The target is hydroxymyristoyl-ACP dehydratase from Aquimarina.

Target sequence: MTTLSILKELPYQKPFLFVDRIIHVNEQQITGTYTFLEDEYFYKGHQKKEPVTPGFILIECMSQIGLVSLGIYLFRNELRDEPLGVAITDTNIHFYTSVLPGEKVTVISDKEYFKFNILKCKMVMYDSKQNLIAKGTITAKLTP

Starting minibinder sequence: RRRRRRRRRRTYTIRIRFDTDFDLGRLLSVSADVYVKEDGRERYYSATAPAENIFEVLEFLARF

The predicted pose of the binder on its target:
Amino acid sequence: MTTLSILKELPYQKPFLFVDRIIHVNEQQITGTYTFLEDEYFYKGHQKKEPVTPGFILIECMSQIGLVSLGIYLFRNELRDEPLGVAITDTNIHFYTSVLPGEKVTVISDKEYFKFNILKCKMVMYDSKQNLIAKGTITAKLTP
Amino acid sequence: RRRRRRRRRRTYTIRIRFDTDFDLGRLLSVSADVYVKEDGRERYYSATAPAENIFEVLEFLARF
């Protein structure tokens, strides 16, 4: 399975797609990137001073890159009639710096646990200067 | 020219838990906990809602 085929299997589309590219993937780790657009819909709610990307949008971006995309890879040898089912059960994310409109983020996700179709990943998000934006864990039940 | 990165004067942790009945494929409730550390102080905020009122948790999270 190629990194491009992972992108094609993602069950998201704009404006709720936060994955531009999967750089590396294997059984243990995935790395991907996204650049937040200046005109993303959620910035209109943050325009009082200087808009920032809301924390739950960053969590969604981390989830799409670090968990859902890895889940697609882990089930690559299983035939499916429908997109991979993903039910997030727990997120626990620590935030250190803001992400502004126009900024590129990189998510690196390591598989911590994958049994009984439960996938838990430890993730970090960096900006283009490799400053730490956020880190933590996301857990989901997958339905192939 | 060069975009100035907004510096956070606080750090925070968001934990979201989804209570799902996997046998029925139904979300039952969502709870969110937010821990904020700012100026040497720690503050805690939380919201919980059953699935039919999930919008309350989403609006809570939008504050952070």
């Amino acid at each position: 399975m190629t990194t491009l085929s992972i992108l094609k299997e993602l069950p998201y589309q704009k404006p709720f797609l936060f994955v531009d590219r999967i750089i590396h993937v294997n059984e243990q780790q995935i790395t991907g990137t996204y650049t937040f657009l200046e005109d993303e819909y959620f910035y209109k709610g943050h325009q009082k001073k200087e808009p920032v990307t809301p924390g739950f949008i960053l969590i969604e971006c981390m989830s799409q890159i670090g968990l859902v995309s890895l889940g697609i890879y882990l089930f690559r040898n299983e035939l499916r009639d429908e997109p991979l089912g993903v039910a997030i059960t727990d997120t626990n994310i620590h935030f250190y710096t803001s992400v502004l409109p126009g900024e590129k983020v990189t998510v690196i996700s390591d598989k911590e646990y994958f049994k009984f179709n439960i996938l838990k990943c430890k993730m970090v998000m960096y900006d283009s200067k490799q400053n730490l934006i956020a880190k933590g864990t996301i857990t989901a039940k997958l339905t192939p | 020219r060069r975009r100035r990165r907004r510096r956070r004067r606080r750090t925070y942790t968001i934990r979201i838990r989804f209570d799902t009945d996997f046998d029925l494929g139904r979300l039952l409730s969502v709870s969110a906990d937010v821990y904020v550390k700012e100026d040497g102080r720690e503050r805690y905020y939380s919201a919980t809602a059953p699935a039919e009122n999930i919008f309350e948790v989403l609006e809570f999270l939008a504050r952070f």

Binding was never measured, and every structure and outcome described here is a computed prediction.

## Variant 1: positions 3 and 15

The first variant changes the binder from R to I at position 3 and from R to L at position 15, and comes out behind in the prediction. Binder R3, in a loop, only brushes target L100 and E103. Binder R15, in the first strand, forms a salt bridge with target D90 and rests against N92; leucine keeps only the latter contact. The effects of the two substitutions cannot be separated, and the starting design remains the current lead.

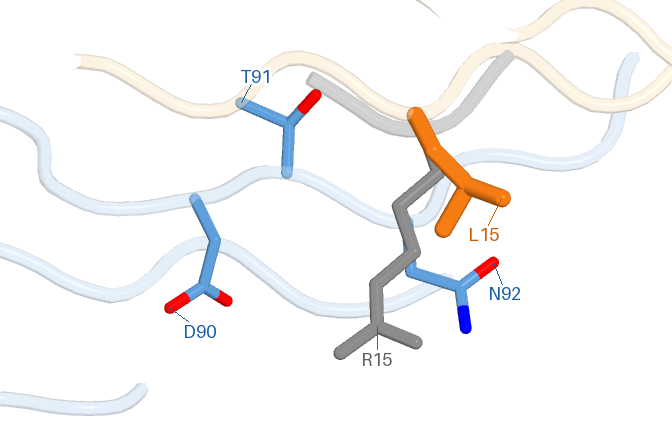
R to L at position 15 beside target D90, T91 and N92, with the old side chain gray, the new one orange and target residues blue. In every panel, a dashed line is a polar contact in that particular model; the discussion ignores those that don't recur across predictions.

## Variant 2: positions 12 and 18

With Y to S at position 12 and F to Y at position 18, the prediction comes out level. Both sit in the binder's first strand. Serine gives up the ring's contact with target F95 but keeps the backbone hydrogen bond to it. Tyrosine, like phenylalanine, lies against target I88 and T89 and bonds to the T89 backbone. Neither substitution is kept.

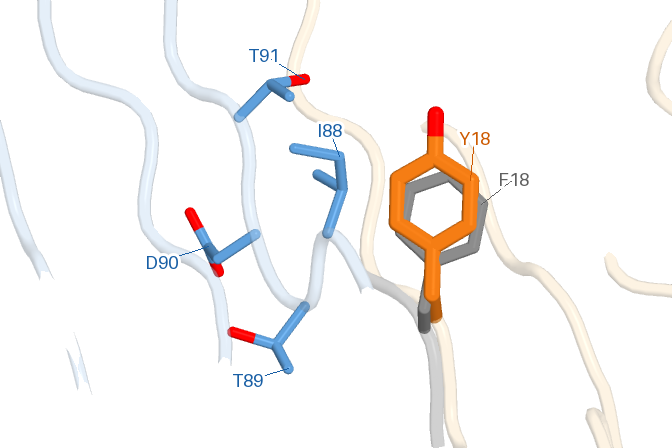
F to Y at position 18, with target I88, T89, D90 and T91.

## Variant 3: positions 12 and 64

Y to F at position 12, together with F to L at position 64, comes out far behind in the prediction. Binder Y12 previously met target F95, and the terminal F64 grazed target G55. The variant cannot be placed reliably on the target, and those contacts do not explain why such conservative changes cost so much. It is discarded.

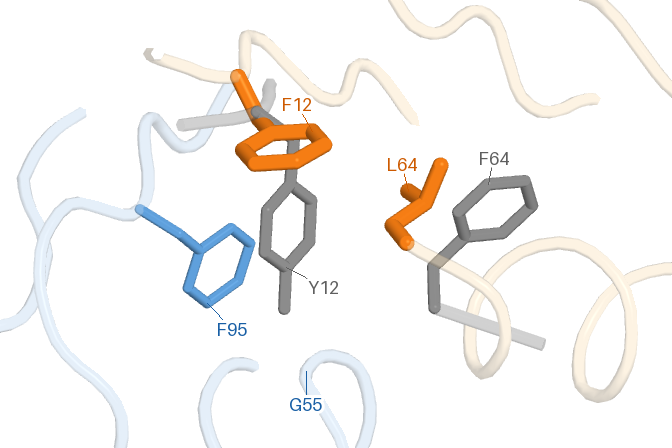
Y to F at position 12 and F to L at position 64, with target G55 and F95.

## Variant 4: positions 3 and 16

Pairing R to V at position 3 with I to K at position 16 puts the design far behind, with no dependable predicted binding mode. Binder R3 is peripheral, whereas I16 hydrogen-bonds to target T91 from the middle of the first strand. A long, charged lysine may fit poorly there, although it is not tested alone. The current lead stands.

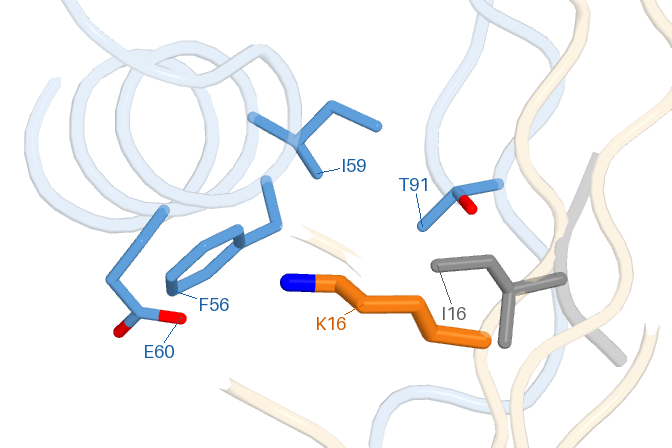
I to K at position 16, with target F56, I59, E60 and T91.

## Variant 5: position 58

L to Y at position 58 comes out ahead in the prediction. The leucine, in the binder's helix, has no consistent contact with the target, while tyrosine reaches target F56. The larger aromatic side chain probably helps by covering nonpolar surface that leucine cannot reach. This variant becomes the current lead.

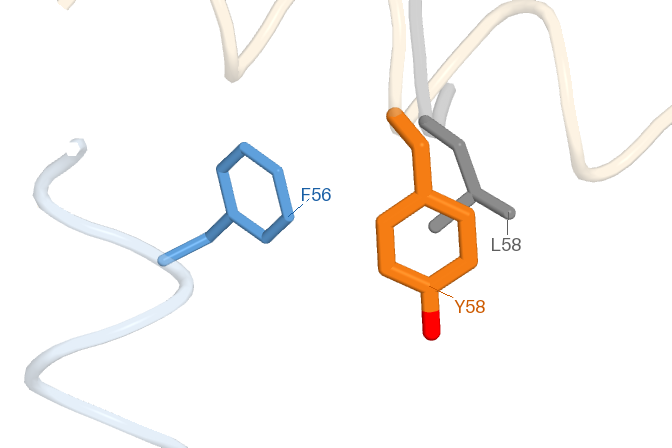
L to Y at position 58, with target F56.

## Variant 6: positions 18 and 22

The prediction places F to H at position 18 with F to Y at position 22 behind the current lead. Histidine retains the contacts with target I88 and T89. In the adjoining binder loop, however, F22 lay against target A87, T89 and K141, and tyrosine only skims the last two. Binder R8 also leaves target T97, R15 loses its salt bridge, and I16 loses a hydrogen bond to target T91. More polar rings may seat this region less well, and both are dropped.

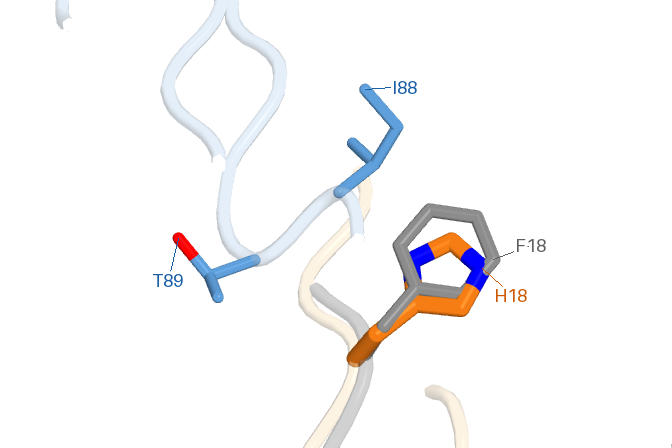
F to H at position 18, with target I88 and T89.

## Variant 7: positions 3 and 14

R to L at position 3 and I to M at position 14 together come out ahead in the prediction. Binder position 3 stays clear of the target before and after. In the first strand, methionine preserves isoleucine's backbone bond to target I93 and its contacts with G55, I59 and F95, and adds F56, although binder R8 leaves target T97. A flexible nonpolar chain plausibly fills this patch better, but its effect is not isolated. Both substitutions enter the current lead.

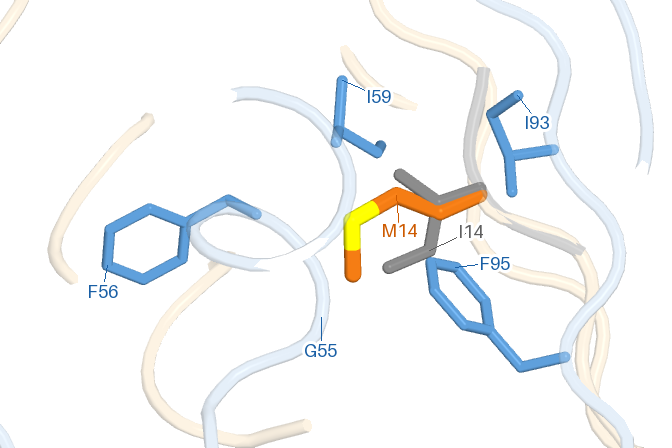
I to M at position 14, with target G55, F56, I59, I93 and F95.

## Variant 8: position 16

On its own, I to R at position 16 comes out far behind in the prediction. Isoleucine's hydrogen bonds to target T91 give way to a complex that cannot be modelled with confidence. Arginine has the same backbone bonding groups, so its length or charge is the likely problem, as suspected for lysine. I16 is retained in the binder.

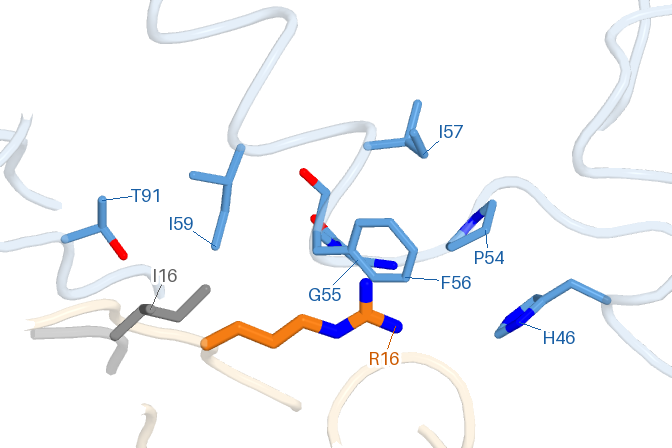
I to R at position 16, laid onto the earlier design's pose, with target H46, P54, G55, F56, I57, I59 and T91.

## Variant 9: positions 18 and 20

Combining F to Y at position 18 with T to W at position 20 moves the design far ahead in the prediction. Y18 keeps the binder's contacts with target I88 and T89. Where threonine made no lasting contact, tryptophan lies against target A87 and hydrogen-bonds to the backbone of I88; binder A62 also gains target F56. Tryptophan offers both a broad face and a hydrogen-bond donor, making it the likelier contributor, though it is never tried alone. The pair is carried forward in the current lead.

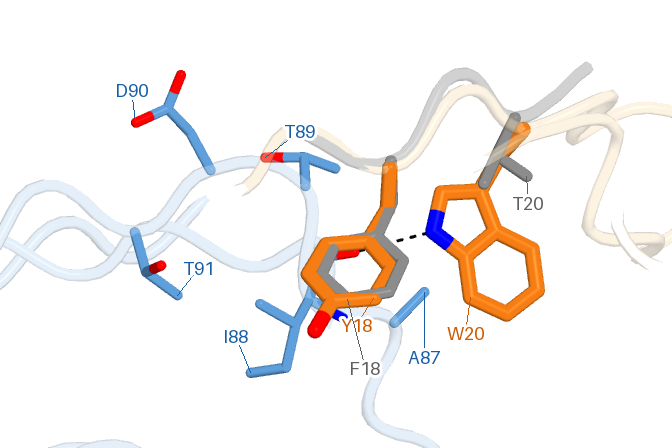
F to Y at position 18 and T to W at position 20, with target A87, I88, T89, D90 and T91.

## Variant 10: position 12

Y to S at position 12, now alone, comes out even with the current lead. Again the side-chain contact with target F95 disappears while the backbone bond survives, suggesting that the ring is dispensable. With no predicted gain, the binder keeps Y12.

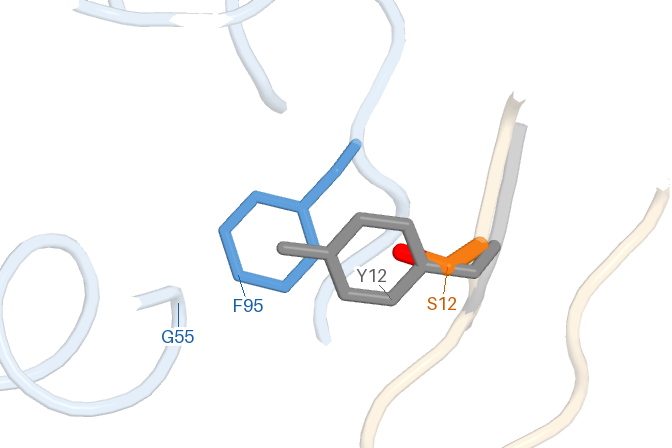
Y to S at position 12, with target G55 and F95.

## Variant 11: positions 15 and 35

R to I at position 15 with Y to P at position 35 falls far behind in the prediction. Isoleucine touches target N92 but loses the salt bridge to D90. Binder position 35 contacts the target in neither form, yet it lies in the second strand, where proline could disrupt the binder's own sheet. Elsewhere, binder M14 and F22 lose target G55 and T89, respectively, while R5 gains target E50 and Y58 gains target F16. The variant is set aside.

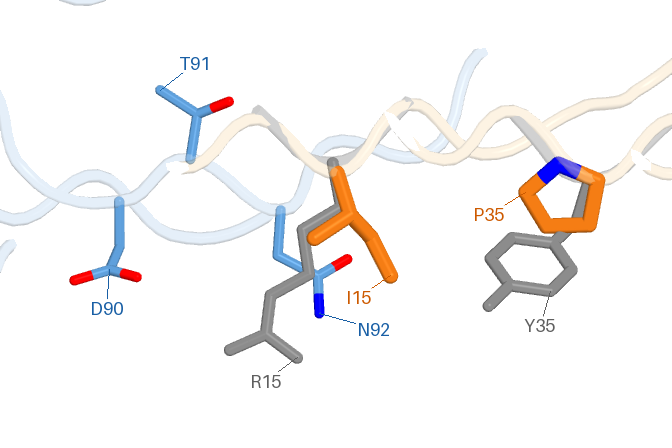
R to I at position 15 and Y to P at position 35, with target D90, T91 and N92.

## Variant 12: positions 6 and 15

When R to A at position 6 accompanies R to I at position 15, the prediction comes out level. The binder loses R6's faint contact with target E50, the salt bridge to target D90, and A62's contact with target F56. Since isoleucine is tolerated here, proline becomes the likelier cause of the preceding setback. The current lead is unchanged.

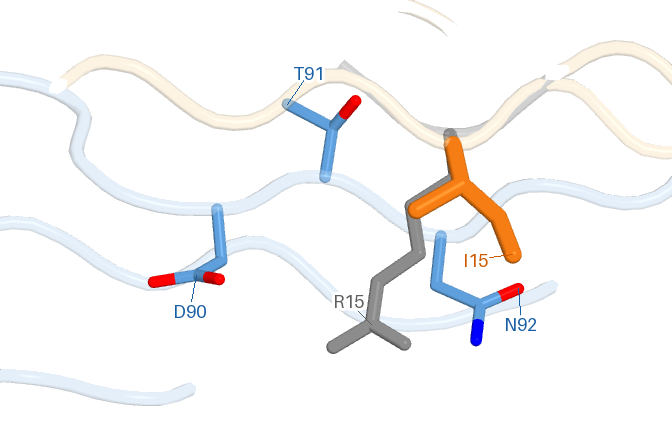
R to I at position 15, with target D90, T91 and N92.

## Variant 13: positions 8 and 15

R to P at position 8 and R to K at position 15 come out neither ahead nor behind. In the binder's opening loop, proline trades glancing contacts with target V52 and S98 for one with Y96. Lysine stays against target N92 but, despite its charge, forms no salt bridge to D90, and binder F22 loses target T89. These contacts appear expendable, and neither substitution is adopted.

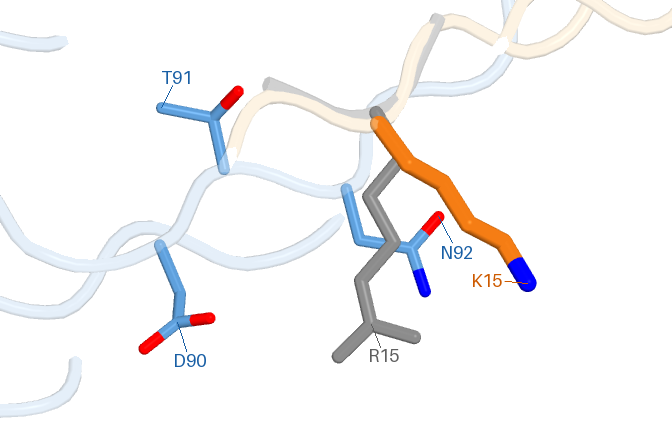
R to K at position 15, with target D90, T91 and N92.

## Variant 14: position 16

The single substitution I to F at position 16 comes out far behind in the prediction. Phenylalanine keeps the hydrogen bonds to target T91 and even adds contacts with F56 and I59, but binder M14 loses target F56 and binder F22 loses target T89. The ring may crowd its neighbors out of place. Taken with lysine and arginine, this suggests limited room for a larger side chain, charged or not. Isoleucine stays.

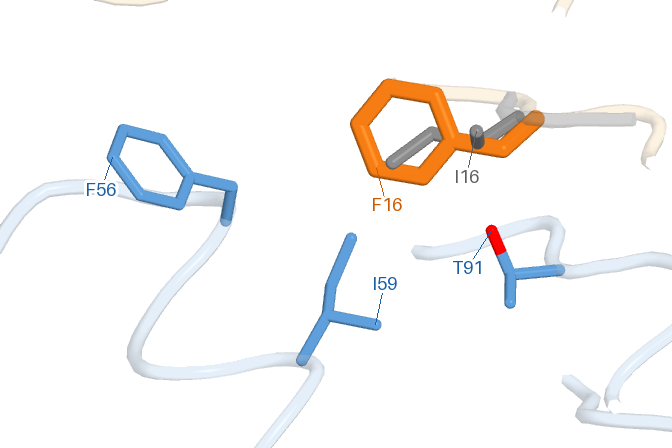
I to F at position 16, with target F56, I59 and T91.

## Variant 15: positions 4 and 6

The prediction is essentially unmoved by R to G at position 4 and R to A at position 6. Binder R4 has no stable target contact, and R6 only grazes target E50; neither replacement engages the target. These loop side chains seem to contribute little, and the current lead is kept.

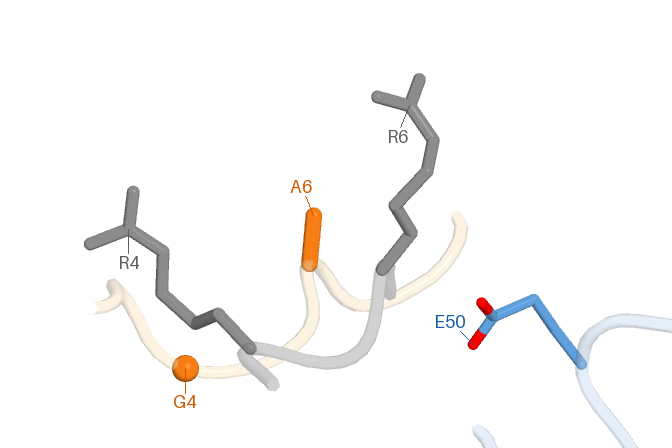
R to G at position 4 and R to A at position 6, with target E50.

## Variant 16: positions 7 and 15

R to Q at position 7 with R to H at position 15 comes out on a par with the current lead. Glutamine loses the binder loop's contact with target T97 and its salt bridge to D127. Histidine stays against target N92 and replaces the D90 salt bridge with a hydrogen bond. Binder M14 and A62 also lose target F56, and I16 loses a bond to target T91. The contacts do not explain why so many losses cost so little. The variant is not taken forward.

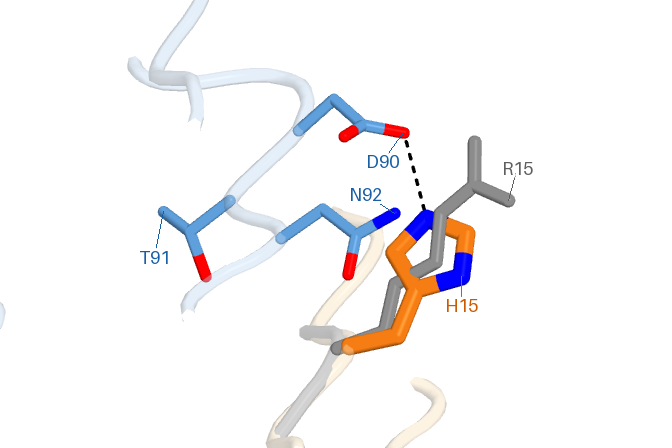
R to H at position 15, with target D90, T91 and N92.

## Variant 17: positions 5 and 8

Changing R to Y at position 5 and R to D at position 8 leaves the prediction level. Binder R5 formed a salt bridge with target E38, touched L100 and bonded to the backbone of P101; tyrosine lies against target E50 instead. Aspartate loses R8's slight contacts, binder T11 replaces T13 against target H94, and binder A62 leaves target F56. The loop seems able to rearrange at little cost. The current lead holds.

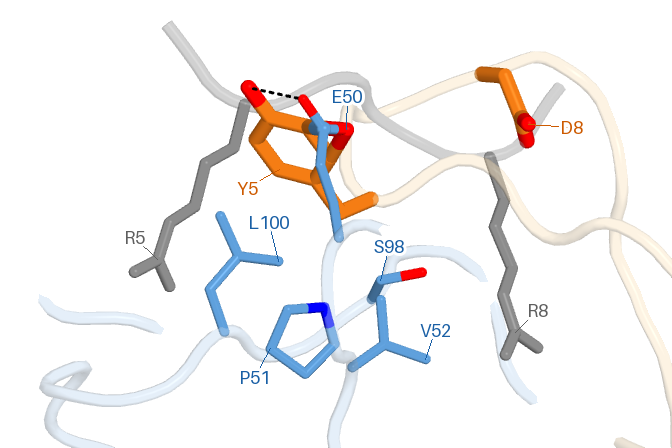
R to Y at position 5 and R to D at position 8, with the old binder laid onto the new pose, beside target E50, P51, V52, S98 and L100.

## Variant 18: positions 22 and 61

F to I at position 22 and L to Y at position 61 come out far behind in the prediction. Isoleucine loses the ring's contacts with target T89 and K141. In the binder's helix, tyrosine touches target F56 as leucine did, but binder Y58 loses F56, and M14 loses both G55 and F56. Shorter reach at position 22, crowding at position 61, or both could be responsible. Neither is kept.

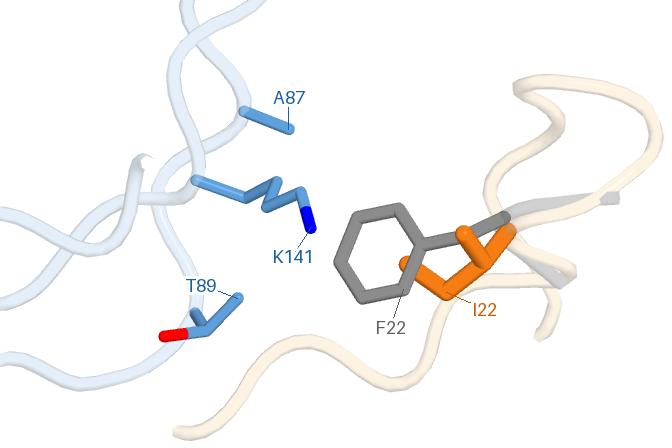
F to I at position 22, with target A87, T89 and K141.

## Variant 19: positions 12 and 15

The prediction puts Y to P at position 12 with R to S at position 15 behind the current lead. Proline retains both kinds of contact with target F95, while serine loses the D90 salt bridge and only brushes target T91 and N92. Binder T11, M14 and F22 lose target Y96, F56 and T89, respectively. Proline may distort the strand, or serine may be too small to cover target N92. The variant is rejected.

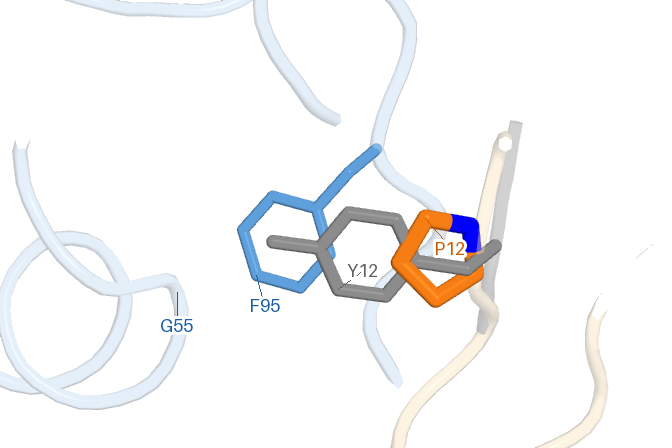
Y to P at position 12, with target G55 and F95.

## What the target favors

The best design overall is variant 9, which carries L3, M14, Y18, W20 and Y58. It comes out far ahead of the starting design in the prediction, with a confidently modelled interface.

Final sequence: RRLRRRRRRRTYTMRIRYDWDFDLGRLLSVSADVYVKEDGRERYYSATAPAENIFEVYEFLARF

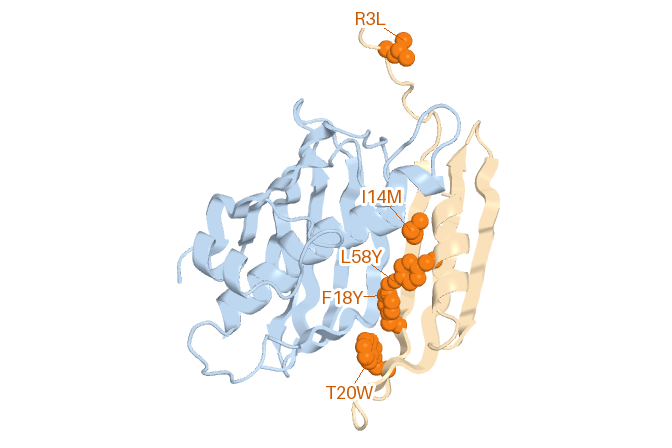
The final complex, with the target pale blue, the binder pale orange and side chains that differ from the start as orange spheres.

The predictions favor a binder strand that pairs with the target's own, using backbone bonds from binder positions 12, 14, 16 and 18 to target F95, I93, T91 and T89. Position 14 suits a flexible nonpolar side chain such as methionine, reaching target G55, F56 and I59, while position 16 is best left as the compact isoleucine. Toward target A87 to T89, the favored arrangement is aromatic: phenylalanine or tyrosine at binder position 18, tryptophan at 20 and phenylalanine at 22. From the binder's helix, Y58, L61 and A62 cover target F56.

Binder position 12 can do without its ring, position 15 accepts isoleucine, lysine or histidine, and the loop arginines at positions 4 to 8 appear replaceable, so the salt bridges tested seem secondary. The clearest thing to avoid is a larger or positively charged residue at position 16. The predictions also counsel caution over proline within the binder's strands and over changes to F22, L61 or F64, although each of these was tested only alongside another substitution.